# Fitting a helical minibinder to an MbeB family mobilization protein

An extended helical surface poses a problem of mixed chemistry: a binder must cover its hydrophobic side chains while leaving the polar groups between them with partners or with water. The target here, an MbeB family mobilization protein from Enterobacterales, presented such a surface to an 80-residue minibinder.

Target sequence: MNSLLTLAKDLEQKSKAQQQSTGEMLKAAFSEHEKSVRAELSESEKRISAAILDHDRKLSSAMSQRTKGMLRMVSQTWLTMRSIPFVRWLMAEDSFRSWSRMAALILFSLSLSSALTDF

Starting binder: PSRNEIVAIKLLKVIMLQDEIDKLTKDAKDKFKLLDNDGDKFSEKEKEKILKQIKDLIETIDSLNKEKNQTVSEIFKLLQ

Co-folded model of the target and the binder:
């Protein structure tokens, strides 16, 4: 009897510690990934600006349509992720807005890279 | 794929691994409750089966935690 209660209590304590550790590691990783995504966006802006200078409305129209597609994909992916129980646990943390903004930027980087490969 | 794409995929993997770990943890806790609440209603063979299921769940949870930790390590290595 005591050993079953001890095992159940141990599992509960380990589960809570592990959820918290994963959340903290993800917070740190998202912060570093945001820096990397911002650098990629800055470099992509330079390439898009150079392309616009070389070509006119046709290129600009194609890039605008690609951007709309990327925003739709990011929105759909984020809505799916929000239903995951662990993500809902993360969203209950004090820094929810920071987490969701970082997650959106990361998902946007996936869409941006895919969009640029079509040119 | 770009480095940022690989990191994003691995971040999603960490999230999904933790969600699976949480599901298996709930399953294990439910089986502990079953033995605690209704243990005297099971034969010795049935109790043995339930205890083996708990052991297998804990082993799977440990394996998934190792995979999660390795994936986190890979993310930070890529972000160096």
């Amino acid at each position: 009897m005591n050993s079953l209660l001890t095992l159940a209590k141990d599992l509960e304590q380990k589960s809570k510690a592990q959820q918290q550790s994963t959340g903290e590691m993800l917070k740190a990783a998202f912060s570093e990934h945001e820096k990397s995504v911002r650098a990629e966006l800055s470099e992509s802006e330079k390439r898009i600006s150079a392309a616009i200078l070389d070509h006119d409305r046709k290129l600009s129209s194609a890039m605008s349509q690609r951007t709309k597609g990327m925003l739709r994909m990011v929105s759909q992916t984020w809505l799916t992720m929000r239903s995951i129980p662990f993500v809902r646990w993360l969203m209950a943390e004090d820094s929810f807005r920071s987490w969701s903004r970082m997650a959106a930027l990361i998902l946007f980087s996936l869409s941006l890279s895919s969009a640029l490969t079509d040119f | 794929p770009s480095r940022n794409e690989i990191v994003a995929i691995k971040l999603l993997k960490v999230i999904m691994l933790q969600d699976e770990i949480d599901k298996l943890t709930k399953d294990a806790k439910d089986k502990f409750k079953l033995l605690d609440n209704d243990g005297d209603k099971f034969s010795e063979k049935e109790k043995e089966k339930i205890l083996k299921q708990i052991k297998d769940l804990i082993e799977t949870i440990d394996s998934l935690n190792k995979e999660k930790n390795q994936t986190v390590s890979e993310i930070f290595k890529l972000l160096q």

All structures and effects on binding were computed, not measured. Each trial was built on and compared with the reference, meaning the best design so far.

## Trial 1: D36E and K68G

The D36E/K68G variant was predicted to perform far worse than the reference. Binder Lys68, in helix 2, had hydrogen-bonded to and rested against target Thr22, while binder Asp36 had no steady partner. The variant could not be placed reliably. Glycine removed the lysine side chain and may have loosened the helix, but neither swap was tested alone.

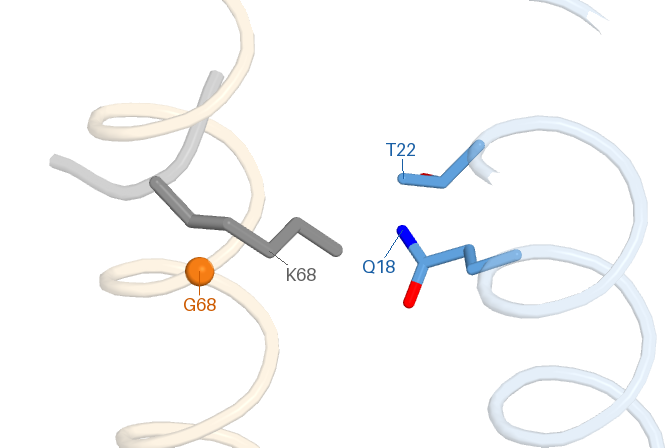
K68G beside target Gln18 and Thr22, with the old side chain gray, the new one orange and the target's residues blue. Only one of the repeated predictions is pictured each time, with dashes for its possible hydrogen bonds; the text goes by what most predictions agree on, which may be fewer bonds.

## Trial 2: D36P and K68R

D36P with K68R was classed as strongly reducing predicted affinity. No dependable complex emerged. Arginine could in principle still donate a hydrogen bond to target Thr22, and proline may have distorted helix 1, although either swap could have been responsible.

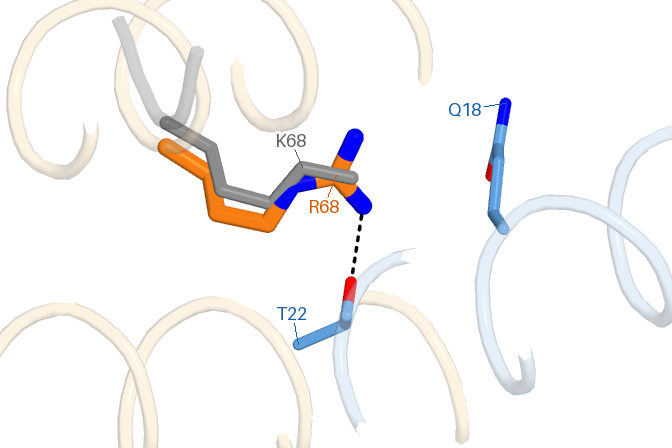
K68R beside target Gln18 and Thr22.

## Trial 3: I21K

With I21K in place, the modelled binder fell far behind the reference. Binder Ile21, in helix 1, had made no steady target contact, and the variant's placement was uncertain, so contacts did not explain the loss. A charge here may have disturbed the binder's own packing.

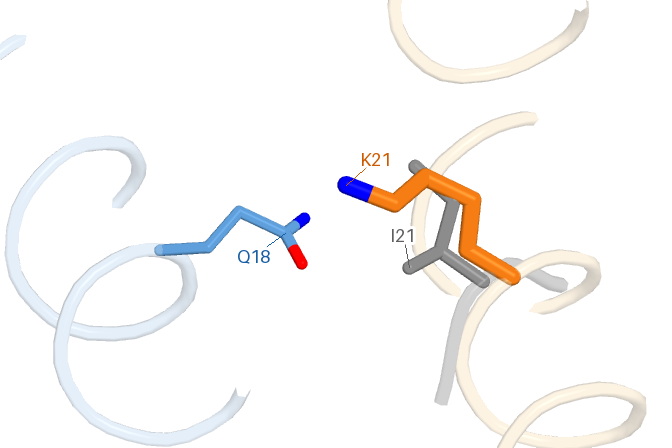
I21K overlaid on the reference pose, near target Gln18.

## Trial 4: L12R and D19P

L12R with D19P probably made a much worse binder, according to the prediction. Binder Leu12 had touched target Met81, while binder Asp19 had lain against target Ile84 and Phe86 and hydrogen-bonded to the latter's backbone. The variant found no convincing position. Charge at a hydrophobic contact and proline in mid-helix were both plausible causes.

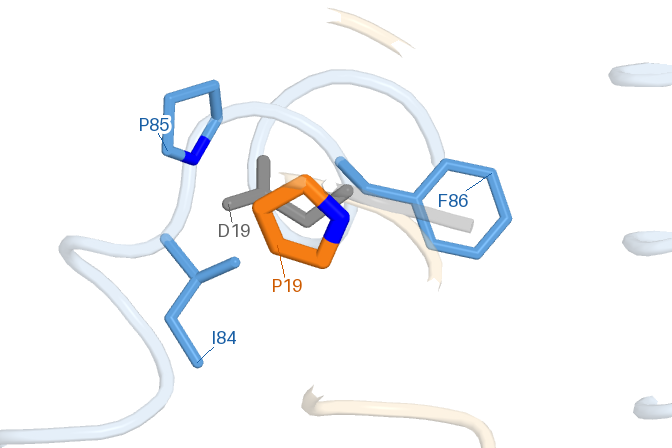
D19P overlaid on the reference pose, near target Ile84, Pro85 and Phe86.

## Trial 5: L12F and V14L

Under L12F and V14L, predicted binding suffered severely. The original side chains had met target Met81 and Leu26, respectively, and their replacements could not be located with confidence. Both swaps kept hydrophobic character but added bulk, suggesting crowding at one position or both.

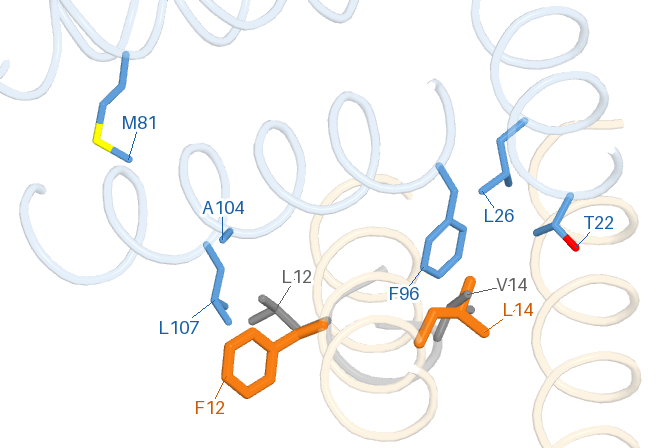
V14L and L12F among target residues including Leu26, Met81 and Phe96.

## Trial 6: I21L and A28Y

Against the target, the I21L/A28Y variant was computed to perform far worse than the reference. Binder Ala28 had only grazed target Leu11, and binder Ile21 had no steady partner. With no trustworthy complex to inspect, tyrosine's bulk and altered packing within the binder both remained possible explanations.

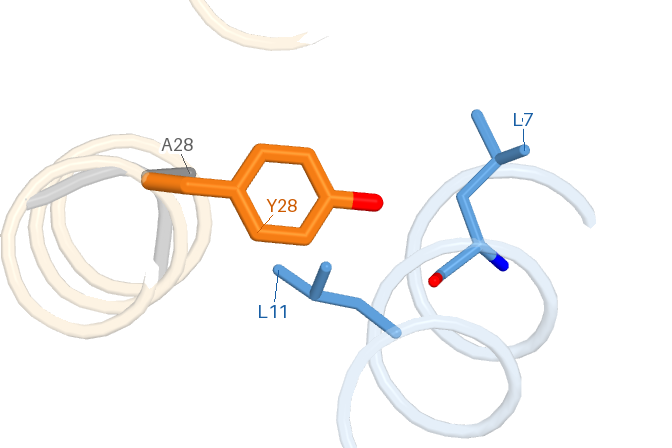
A28Y overlaid on the reference pose, near target Leu7 and Leu11.

## Trial 7: L11V

L11V registered as sharply affinity-reducing in the prediction. Binder Leu11 had nestled among target Phe30, His33 and Ile106, and this swap alone left the binding arrangement unresolved. Valine, shorter and less suited to a helix, probably could not fill that space.

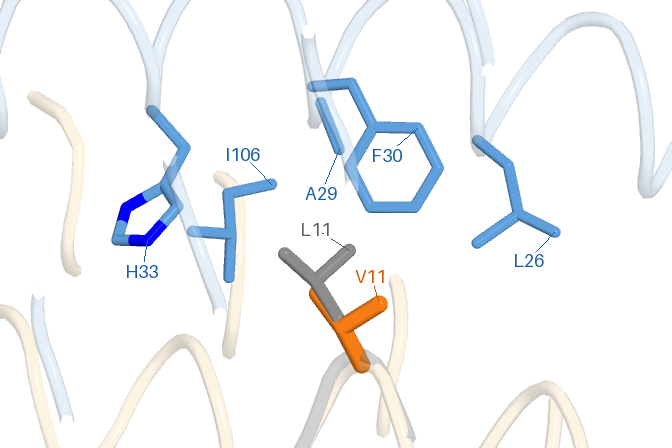
L11V overlaid on the reference pose, near target Phe30, His33 and Ile106.

## Trial 8: N4W and K29Q

Carrying N4W and K29Q, the binder was expected to underperform the reference by a wide margin. Binder Asn4 had hydrogen-bonded to target Ser36 and Glu40, and binder Lys29 had formed a salt bridge with target Glu12. No reliable arrangement remained. Tryptophan may have been too large for that polar site, but its effect was not isolated. The starting design remained the reference.

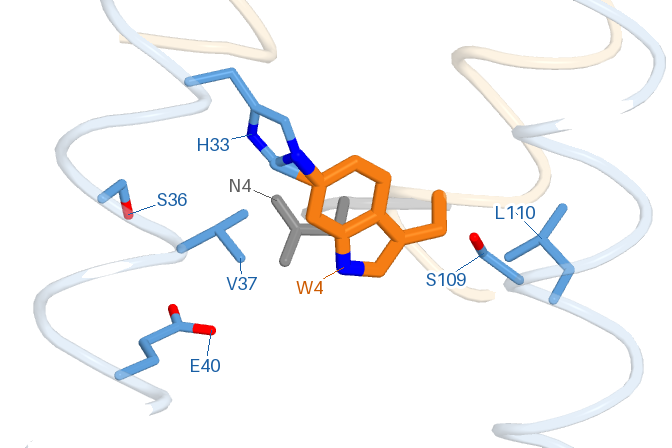
N4W beside target His33, Ser36, Val37 and Glu40.

## Trial 9: F32I

With F32I, predicted binding improved. Binder Phe32, late in helix 1, had covered target Leu4, Leu7, Ala8 and Leu11. Isoleucine kept all but Leu11, and at the helix's other end binder Asn4 gained contact with target Val37. The smaller hydrophobic group may have let the whole helix settle better. This variant became the reference.

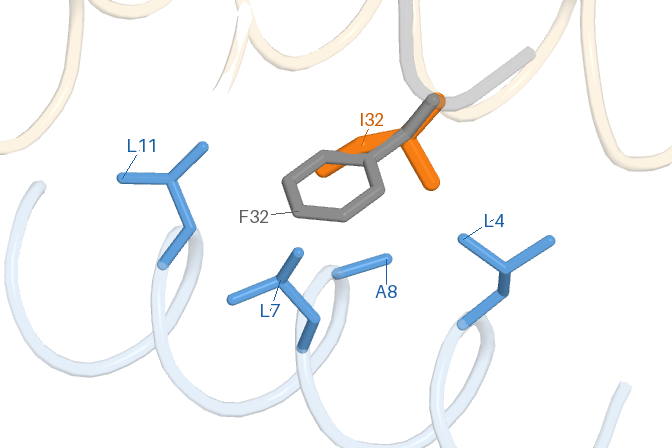
F32I beside target Leu4, Leu7, Ala8 and Leu11.

## Trial 10: K33Y and L79Q

The K33Y/L79Q variant performed better than the reference in the prediction. Binder Lys33 had lacked a steady partner, whereas tyrosine reached target Ala8. In helix 2, Gln79 kept leucine's contacts with target Ala29 and Glu32 and added a hydrogen bond to the Ala29 backbone. Either addition could have helped.

Elsewhere, binder Ser2 gained a hydrogen bond to target Ser113, and binder Phe76 exchanged target Ala28 for Met25. Binder Asn4 and Ile15 lost target Val37 and Leu26, respectively. Both swaps were carried forward.

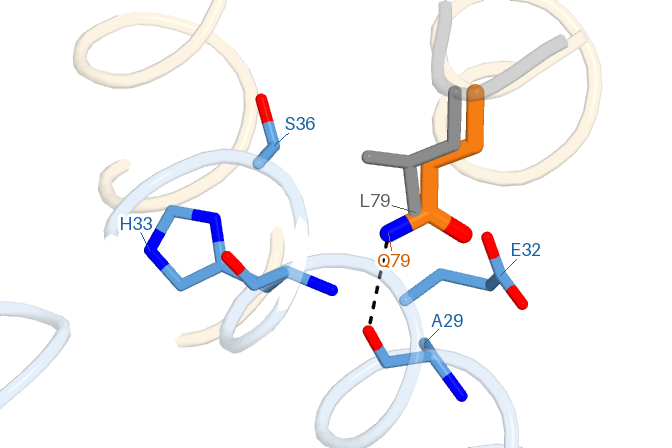
L79Q beside target Ala29, Glu32, His33 and Ser36.

## Trial 11: K29L and V72L

Together, K29L and V72L were predicted to enhance affinity. Binder Leu29 gave up the salt bridge to target Glu12 but lay against that residue, kept target Leu11 and added target Ala8. Binder Tyr33 now hydrogen-bonded to Glu12, perhaps compensating for the lost charge pair, and binder Gln18 gained contact with target Gln19. Binder Leu72 met target Met25, as valine had. Fuller hydrophobic coverage at either position could explain the gain, and both swaps entered the reference.

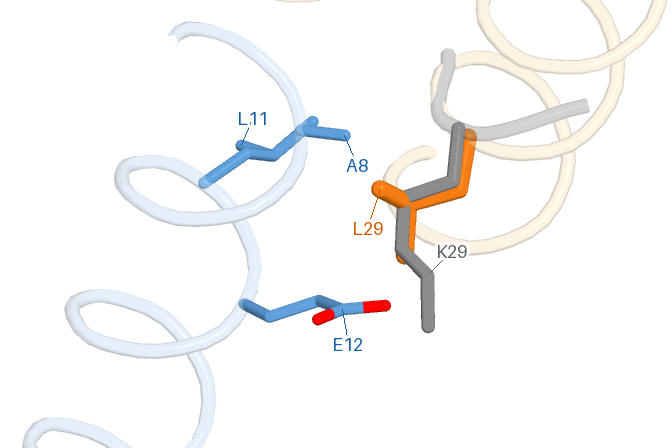
K29L beside target Ala8, Leu11 and Glu12.

## Trial 12: I15V and F76V

With I15V and F76V in place, the modelled binder roughly matched the reference. Binder Ile15 had rested on target Phe30, and binder Phe76 on target Met25 and Ala29. The valines merely brushed the target, and some helix 1 contacts elsewhere disappeared, suggesting that this packing was dispensable. Neither swap was kept.

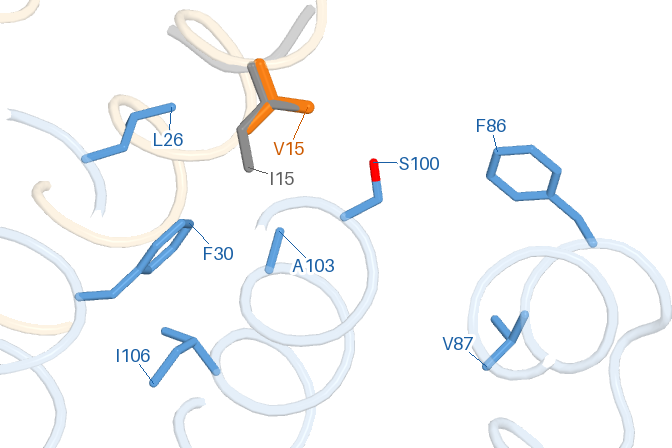
I15V among target residues including Leu26, Phe30 and Ile106.

## Trial 13: N65V and F76K

N65V with F76K was probably a neutral change, as computed. Binder Val65 touched target Gln18, as asparagine had, while binder Lys76 lost target Ala29 and scarcely reached Met25. The aromatic ring again seemed unnecessary. The reference stood.

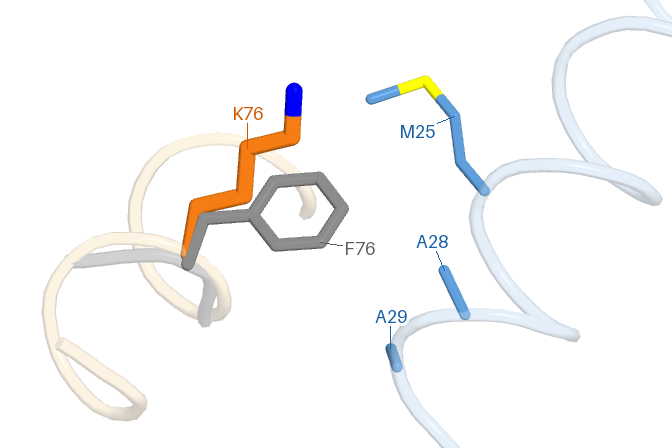
F76K beside target Met25, Ala28 and Ala29.

## Trial 14: I9W and N65L

After I9W and N65L, predicted binding was essentially unaffected. Binder Trp9 only skimmed target Leu110, against which isoleucine had packed, and binder Leu65 retained target Gln18. Binder Lys68 lost its packing on target Thr22. Both swapped positions seemed tolerant, but the pair was not adopted.

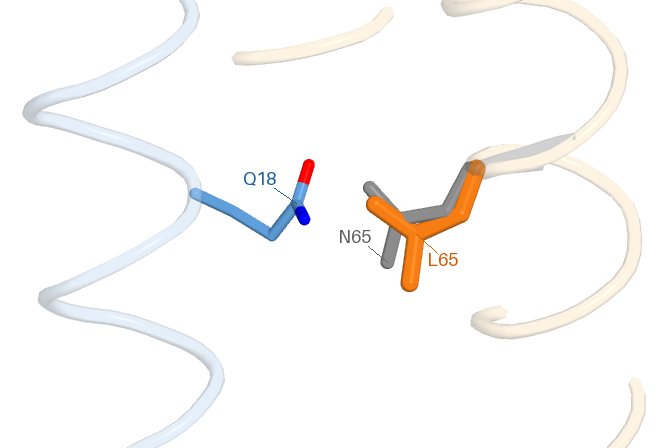
N65L beside target Gln18.

## Trial 15: V14R and L72M

The V14R/L72M variant was predicted to fare far worse than the reference. Binder Val14 and Leu72 had contacted target Leu26 and Met25, respectively, and the variant had no well-defined placement. A long, charged arginine beside Leu26 seemed the likelier cause, consistent with limited room at position 14, though methionine could not be excluded.

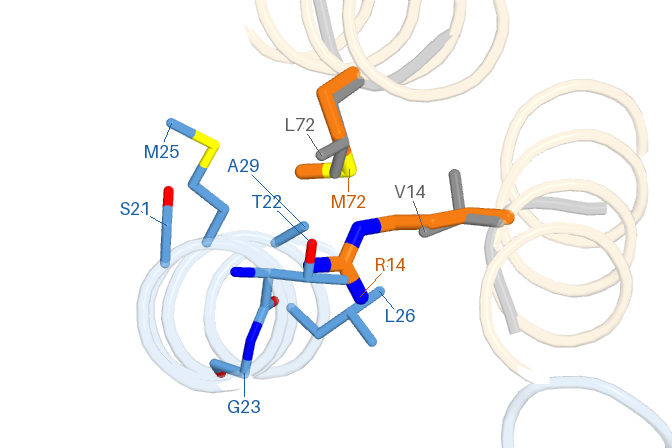
V14R and L72M overlaid on the reference pose, near target Thr22, Met25 and Leu26.

## Trial 16: N4H

N4H was rated affinity-neutral in the prediction. Histidine kept asparagine's packing on target His33 and Ser36 and its hydrogen bond to the Ser36 side chain. It lost the bonds to the Ser36 backbone and Glu40, but new packing on target Val37 and Glu40 may have offset them. The swap was not retained.

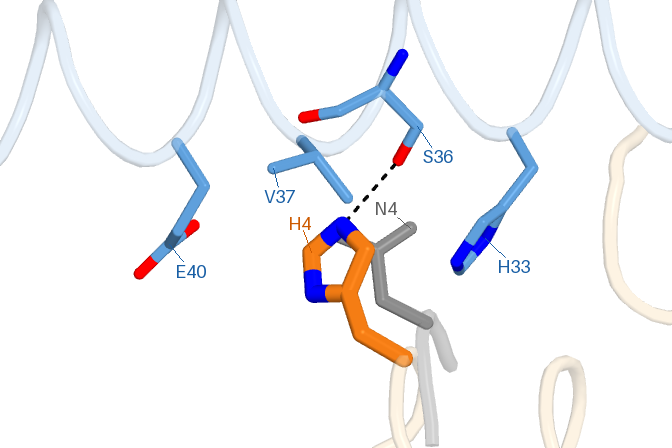
N4H beside target His33, Ser36, Val37 and Glu40.

## Trial 17: A8T

With A8T, the binder was expected to match the reference. Binder Thr8 kept alanine's contacts with target Ile106 and Leu110 and added a hydrogen bond to target His33, while binder Ile9 lost Leu110. The new bond may only have repaid the cost of removing water from the hydroxyl. The reference was unchanged.

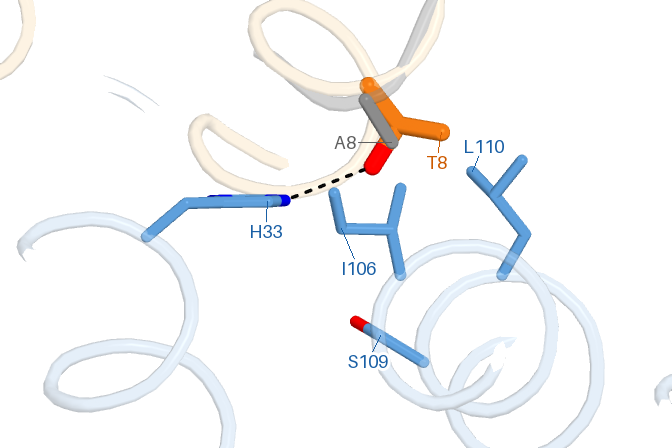
A8T beside target His33, Ile106, Ser109 and Leu110.

## The design with K29L, F32I, K33Y, V72L and L79Q

The trial 11 variant ranked best overall, with a confidently modelled interface and far better predicted binding than the start.

Final binder: PSRNEIVAIKLLKVIMLQDEIDKLTKDALDKIYLLDNDGDKFSEKEKEKILKQIKDLIETIDSLNKEKNQTLSEIFKLQQ

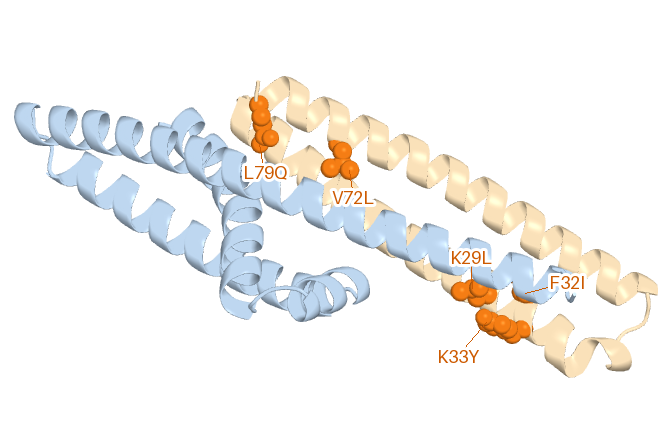
The final complex, with the target pale blue, the binder pale orange and side chains that differ from the start as orange spheres.

## What this target wanted from a binder

The predictions favored a long helix 1 carrying most of the interface. Single swaps supported binder Leu11 over valine against target Phe30, His33 and Ile106, and binder Ile32 over phenylalanine against target Leu4, Leu7 and Ala8. Paired swaps supported hydrophobic side chains at binder positions 29 and 72, and groups able both to pack and to hydrogen-bond at 33 and 79. Binder Asn4, Gln18, Asp19, Asp22 and Lys68 supplied further hydrogen bonds, while positions 4, 8, 9, 15, 65 and 76 accepted certain alternatives without predicted gain.

The predictions disfavored lysine at binder position 21, despite its lack of steady target contact. Less certainly, because the swaps came in pairs, they argued against proline in helix 1, tryptophan at 4, larger or charged groups at 12 and 14, tyrosine at 28, and replacing Asp36 and Lys68 together.